Engineer: This site on the bacterial SpoIIAA-like protein is mostly helical and rich in tryptophan and other hydrophobic side chains, with aspartates among them. How does a minibinder cover so much greasy surface while accommodating those charges?

The target sequence is: MIEFMKESSAGIVGLHVTGMLHESDYAEFLPKLEELFREHGTLRVLFYADSDFRGWDMSAAWQDASLGFRHAADFERLALVGAPDWVVWCVRLSAFLFKGEVRVFSAEELQDAWHWLRG

The starting binder is: SKLEKLIKELVKAFAKLLEDEKEYKEFAKALLKLFKEAKKDPKARNPLMYILIAIYKKVEYIEEKEGEELSEEEKEIAKEVKKKVKEYLKALQ

Here is the predicted structure of the unmutated complex.
Amino acid sequence: MIEFMKESSAGIVGLHVTGMLHESDYAEFLPKLEELFREHGTLRVLFYADSDFRGWDMSAAWQDASLGFRHAADFERLALVGAPDWVVWCVRLSAFLFKGEVRVFSAEELQDAWHWLRG
Amino acid sequence: SKLEKLIKELVKAFAKLLEDEKEYKEFAKALLKLFKEAKKDPKARNPLMYILIAIYKKVEYIEEKEGEELSEEEKEIAKEVKKKVKEYLKALQ
């Protein structure tokens, strides 16, 4: 499941991810995120991986990778919160393309991540 | 963990390949090592699948943005990477 976090505002977007991600999660989520990119040009994004987050199925993985490369120049800051190490390395595979900044936070550092995105 | 180490090695080998097409053999070797681990460990399947897709999309991105500037050697390596990635994705299904 992908849910927008209530702490989101304007071009600062929090995403809480739980369980295994499927294409249906992206079908609901992507139109809303694409509108935010249109409205603000670039986004500062918090990816909060819940303790029960298990990754992507095949179709969800294609949607996620497509989103990342479609907006490679449009991510100003990305905070990875509570993410497993393999997720961090997969994101860093993409990040050397991106002009924005990626930071990694533990689950306990969620508020530090929000402060970094708002600063 | 062994999985995380193999992913790290693959990402580094891919980064080197993006700078020098001669690095293809080391990339292919790192990919095979990770694939063999994924066959032994169900927990490795999702990470491998995701990174394979990310590599494929990265190559597509390069082809889209730099296609006319790529040498014939670079174009051939892009085709080989995409072909190898598709082979491994089919093997995971």

Analyst: It starts with helix 3 across the site, flanked by helices 1 and 4. All structures and outcomes here come from computer prediction, and none is an experimental measurement. Each step alters the binder and is compared with the running best.

Engineer: What does A54V do in helix 3?

Analyst: It is predicted to be helpful. Alanine only grazes the target's A65 and F69, whereas valine sits against F69 and reaches L93. Its extra methyl groups probably fill a hydrophobic gap. A54V joins the running best.

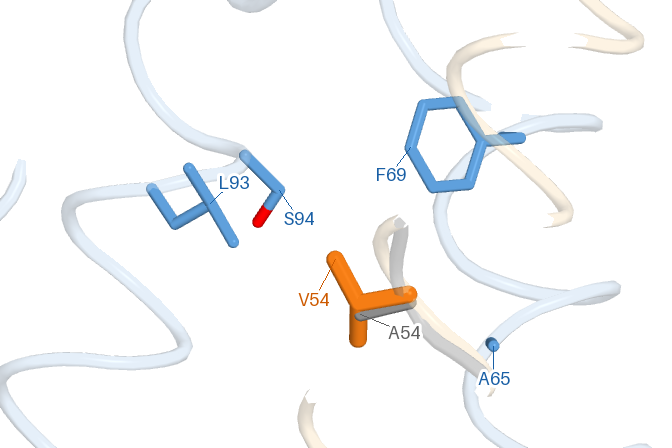
A54V beside target A65, F69, L93 and S94, with the old side chain gray, the new one orange and the target's residues blue. These views use one predicted model apiece and draw its polar contacts as dashes; only those that persist from model to model count as bonds in the text.

Engineer: What about E4R in helix 1 with I55H in helix 3?

Analyst: The pair is less likely to bind, by the model, and is dropped. Glutamate lies near the target's like-charged D85, but arginine finds no lasting partner. Histidine loses isoleucine's light touch on target L93. Either could be responsible.

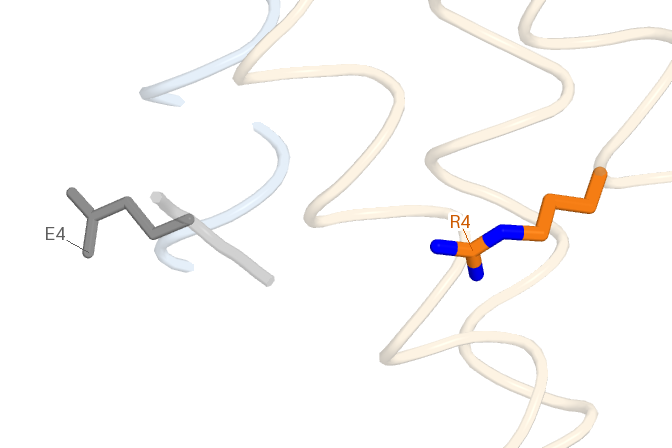
E4R with the old binder overlaid on the new pose, and no target residue near enough to draw.

Engineer: And K8R in helix 1?

Analyst: That is predicted to be harmless, with no gain, so lysine stays. It rests against the target's W89, which arginine only brushes. The closeness of that contact seems to matter little.

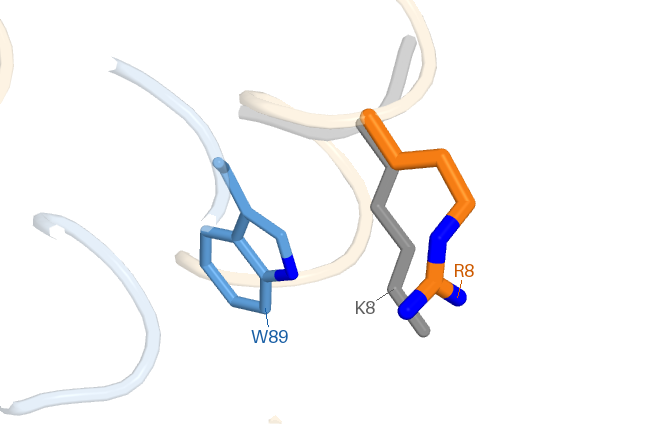
K8R next to target W89.

Engineer: How do E4L and F14M fare, both in helix 1?

Analyst: They are predicted to be harmful. Leucine removes the charge near target D85 but makes no stable contact, and methionine gives up phenylalanine's hold on target L93. Lost hydrophobic cover may contribute, though the effects cannot be separated.

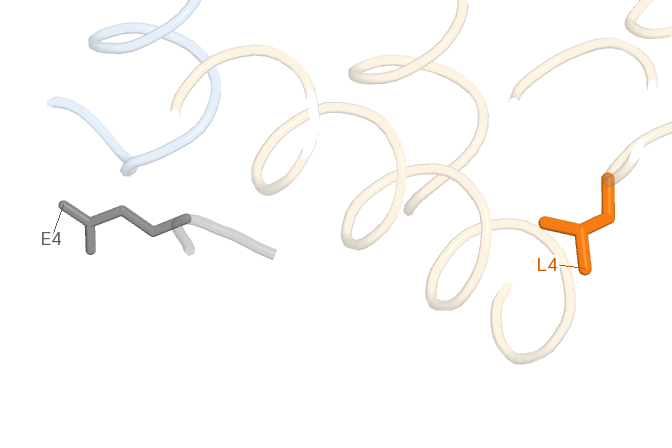
E4L with the old binder superposed on the new pose, and no target residue within drawing range.

Engineer: What happens with Y56M in helix 3?

Analyst: Binding becomes less likely, by the model. Both side chains meet the target's W62, so the contacts alone do not explain it. A flat, rigid ring may suit tryptophan better than a flexible chain.

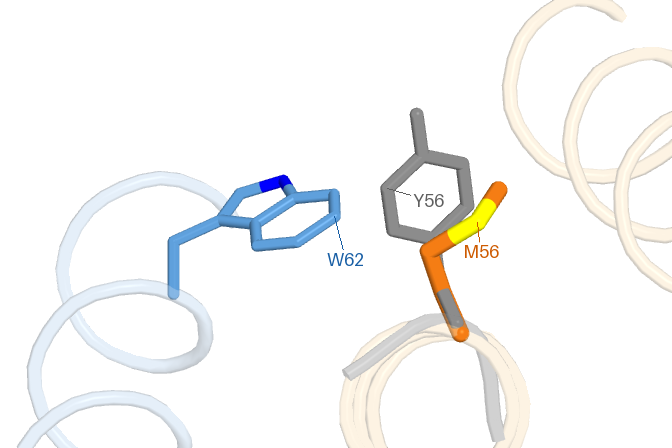
Y56M alongside target W62.

Engineer: And E4K on its own?

Analyst: The prediction is that it is harmful. Swapping the negative charge near target D85 for a positive one sounds attractive, but lysine forms no salt bridge or other persistent contact. The contacts leave the loss unexplained; perhaps glutamate helps stabilize the start of its own helix.

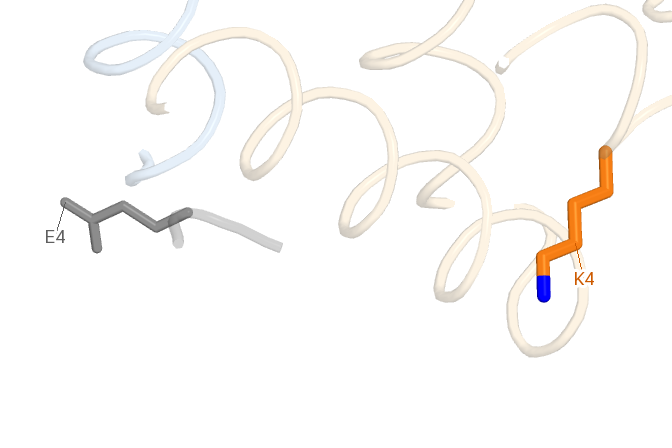
E4K with the old binder placed over the new pose, and no target residue close enough to show.

Engineer: What does M49L do in helix 3?

Analyst: It makes the design less likely to bind, by the model. Methionine spans the target's D57, M58 and A61, while leucine retains only M58. The longer, unbranched chain seems to follow this surface better.

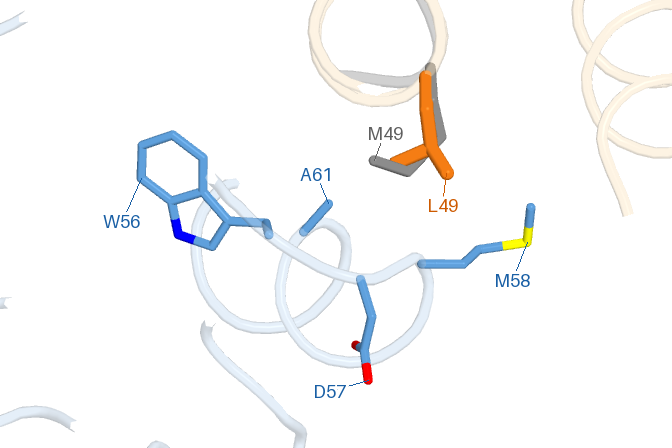
M49L among target W56, D57, M58 and A61.

Engineer: How about I7V in helix 1?

Analyst: It is predicted to be harmless but is not adopted. Isoleucine touches the target's W86 and W89, and the shorter valine keeps just W86. Reaching W89 from here appears dispensable.

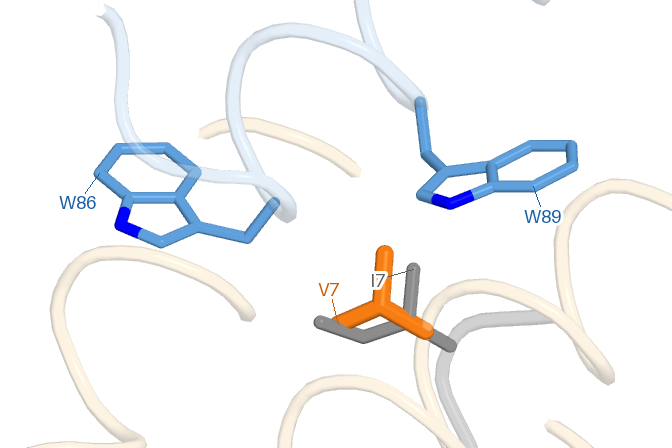
I7V near target W86 and W89.

Engineer: What follows from Y50F in helix 3?

Analyst: This substitution is predicted to be harmful. Tyrosine lies among the target's W56, A61, W86 and C90 and hydrogen-bonds to D64. Phenylalanine loses that bond and the W86 contact. The hydroxyl probably gives the aspartate a partner in greasy surroundings, where an unsatisfied charge is costly.

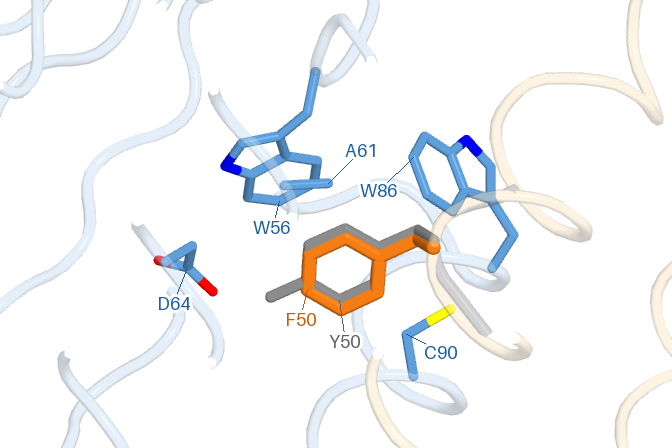
Y50F amid target W56, A61, D64, W86 and C90.

Engineer: And N46L with Y56I, both in helix 3?

Analyst: Together they are far less likely to bind, by the model. Leucine trades asparagine's hydrogen bond to the backbone of target W56 for contact with W86. Isoleucine still meets target W62, but without a ring. Both changes could contribute.

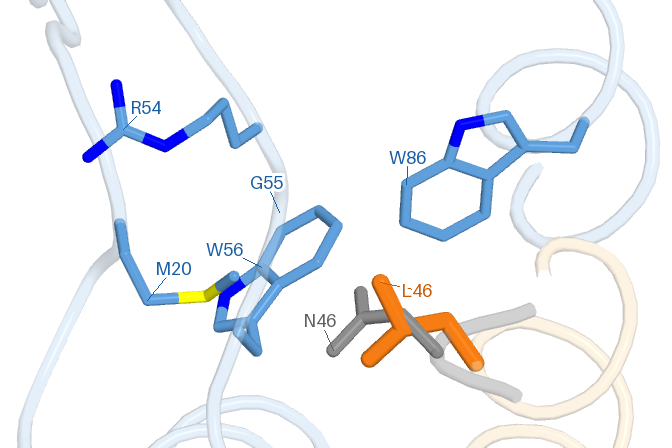
N46L with target M20, R54, G55, W56 and W86.

Engineer: What about Y50L with I53A, in the same helix?

Analyst: The model predicts them to be very harmful. Leucine keeps the hydrophobic neighbors of tyrosine but loses target D64 altogether. Alanine still touches target A61 and W62 with much less bulk. A missing hydrogen bond and looser packing plausibly add up.

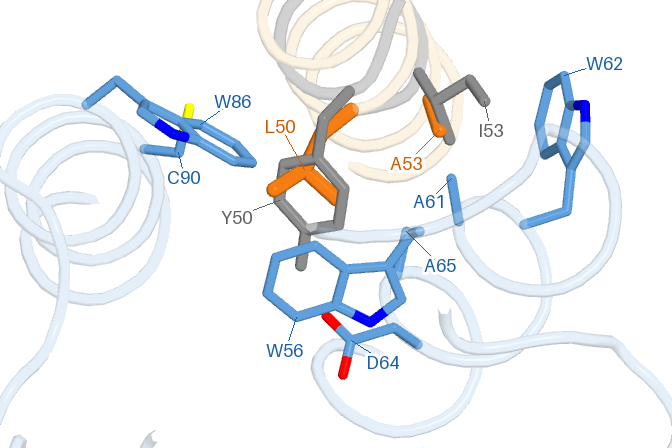
Y50L and I53A facing target W56, A61, W62, D64, A65, W86 and C90.

Engineer: How does helix 3 take I53W with K58M?

Analyst: That design is much less likely to bind, by the model. Tryptophan adds target M58 to A61 and W62. Methionine keeps target F69 and exchanges L97 for L93, S94 and F96. Meanwhile, the binder's Q93 loses target M58. The added contacts may reflect crowding that shifts the fit, though neither substitution is isolated.

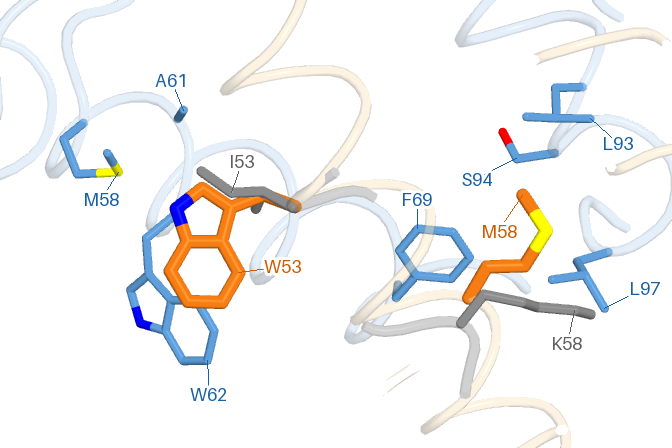
K58M and I53W against target M58, A61, W62, F69, L93, S94 and L97.

Engineer: And L89F in helix 4?

Analyst: It is predicted to be strongly harmful. Both residues contact the target's M58, so the contacts offer no explanation. The larger ring may fit poorly there or disturb the binder's own helices.

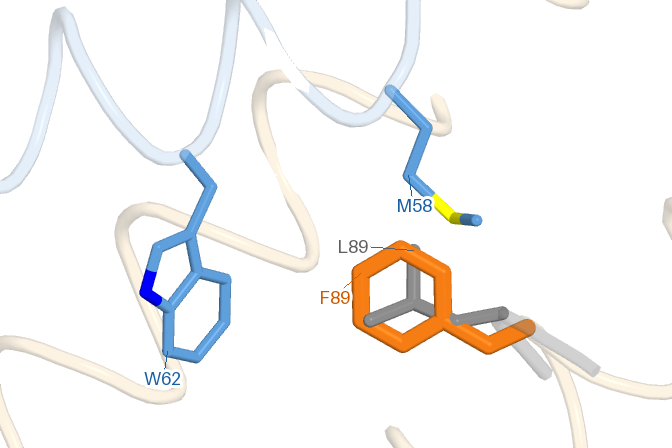
L89F beside target M58 and W62.

Engineer: What comes of M49P with K57Q in helix 3?

Analyst: Binding is far less likely, by the model. Proline loses target D57 and A61 and only skims M58. Glutamine keeps lysine's contacts with target W62, A65 and F69 and hydrogen-bonds to S66. Elsewhere, binder F27 reaches target L93, but binder N46 loses its hydrogen bond. Proline may distort the helix, although this pair cannot establish that.

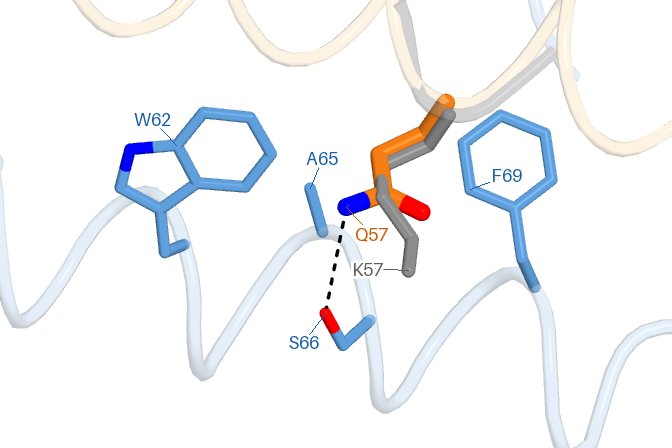
K57Q with target W62, A65, S66 and F69.

Engineer: And K57L with K58S?

Analyst: This design is more likely to bind, by the model. Leucine keeps target W62, A65 and F69 while releasing S66; serine keeps F69 and releases L97. The binder's M49, I55 and Y61 also gain contact with target W56, L93 and A72, respectively. Replacing long, charged chains may let the helix settle onto this hydrophobic patch. The credit belongs to the pair, and both enter the running best.

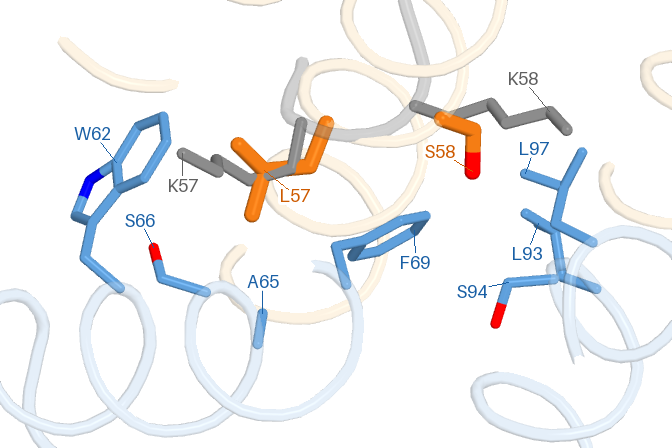
K57L and K58S near target W62, A65, S66, F69, L93, S94 and L97.

Engineer: What does Y50F do alongside I51F?

Analyst: The combination is predicted to be harmful. F50 gains target A65 and S94 but loses W86 and the D64 hydrogen bond. F51 keeps target L93 and loses C90. Helix 1 contacts also rearrange, with binder I7 leaving target W86 and binder V11 leaving target W89. The result agrees with Y50F alone, so the part I51F plays is unclear.

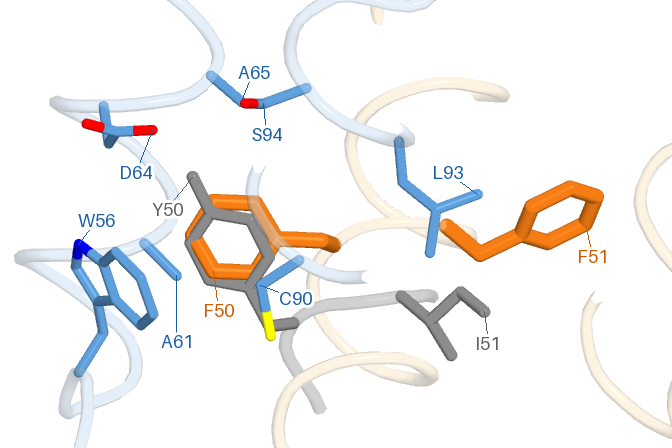
Y50F and I51F among target W56, A61, D64, A65, C90, L93 and S94.

Engineer: How about A15G in helix 1 with I53V?

Analyst: They are predicted to be harmless, and the running best stands. Neither residue at binder position 15 holds onto the target, and valine preserves isoleucine's contacts with target A61 and W62. Binder M49 shifts from target W56 to A61. A modest trim at 53 seems tolerable.

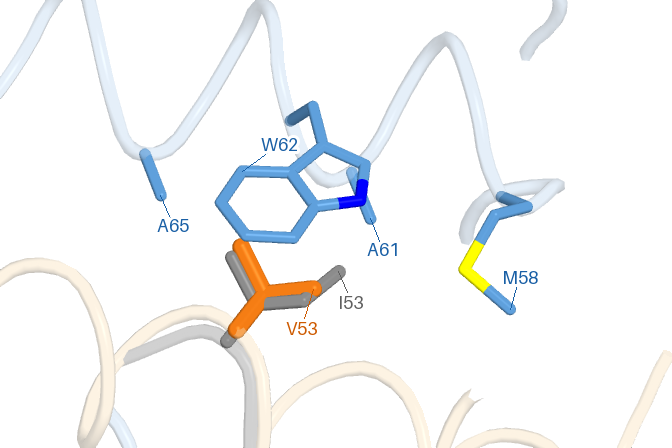
I53V next to target M58, A61, W62 and A65.

Engineer: And E4I with N46V?

Analyst: They leave the design less likely to bind, by the model. Isoleucine stays against target D85 and adds W86. Valine also touches target W86, but its side chain cannot replace asparagine's hydrogen bond to the W56 backbone. Binder V54 gains target L93, while binder M49 loses target W56. The new hydrophobic contacts apparently fail to compensate for what is lost.

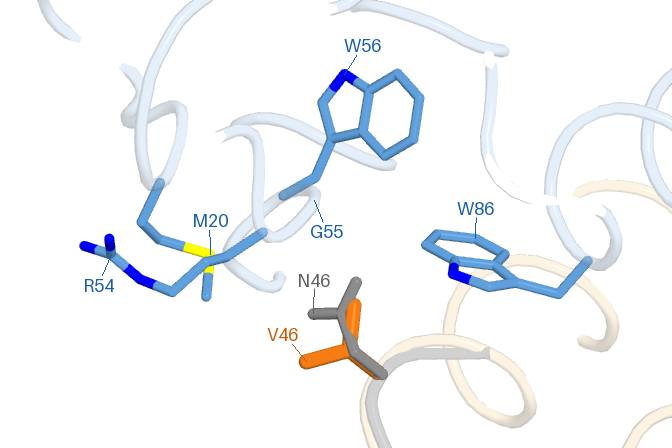
N46V with target M20, R54, G55, W56 and W86.

Engineer: Which design comes out best overall?

Analyst: The one carrying A54V, K57L and K58S. By the model, it is far more likely to bind than the start, and its interface is predicted with confidence.

Its sequence is: SKLEKLIKELVKAFAKLLEDEKEYKEFAKALLKLFKEAKKDPKARNPLMYILIVIYLSVEYIEEKEGEELSEEEKEIAKEVKKKVKEYLKALQ

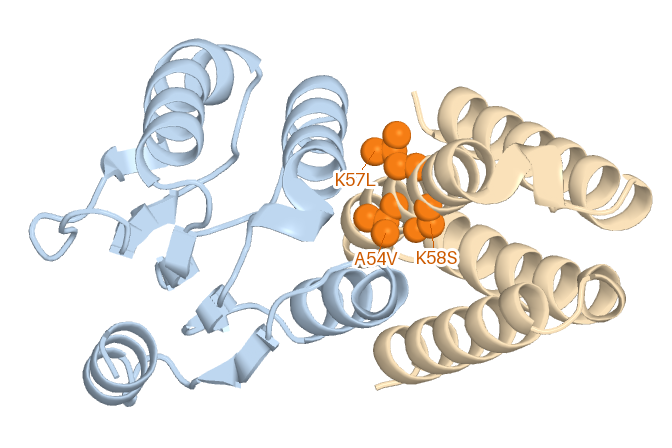
The final complex, with the target pale blue, the binder pale orange and side chains that differ from the start as orange spheres.

Engineer: So what does this target want from a binder?

Analyst: The predictions favor a close-fitting hydrophobic face on helix 3, with well-placed hydrogen bonds. On the binder, that means tyrosine at 50 for target D64 and, less certainly, asparagine at 46 for the target's W56 backbone. They favor methionine at 49, isoleucine or valine at 53, tyrosine at 56 against target W62, and leucine at 89 against target M58. Around target F69, they prefer valine at binder position 54, with leucine at 57 and serine at 58 as a pair.

Helix 1 covers the target's W86, W89 and L93 and tolerates conservative changes at 7 and 8. Glutamate at 4 is worth keeping despite the neighboring aspartate, since every design replacing it fares worse. The predictions argue against trading the hydrogen bonds at 46 and 50 for hydrophobic contact and against a ring at 89. On the evidence of paired substitutions only, they also discourage proline at 49 and drastic size changes at 53.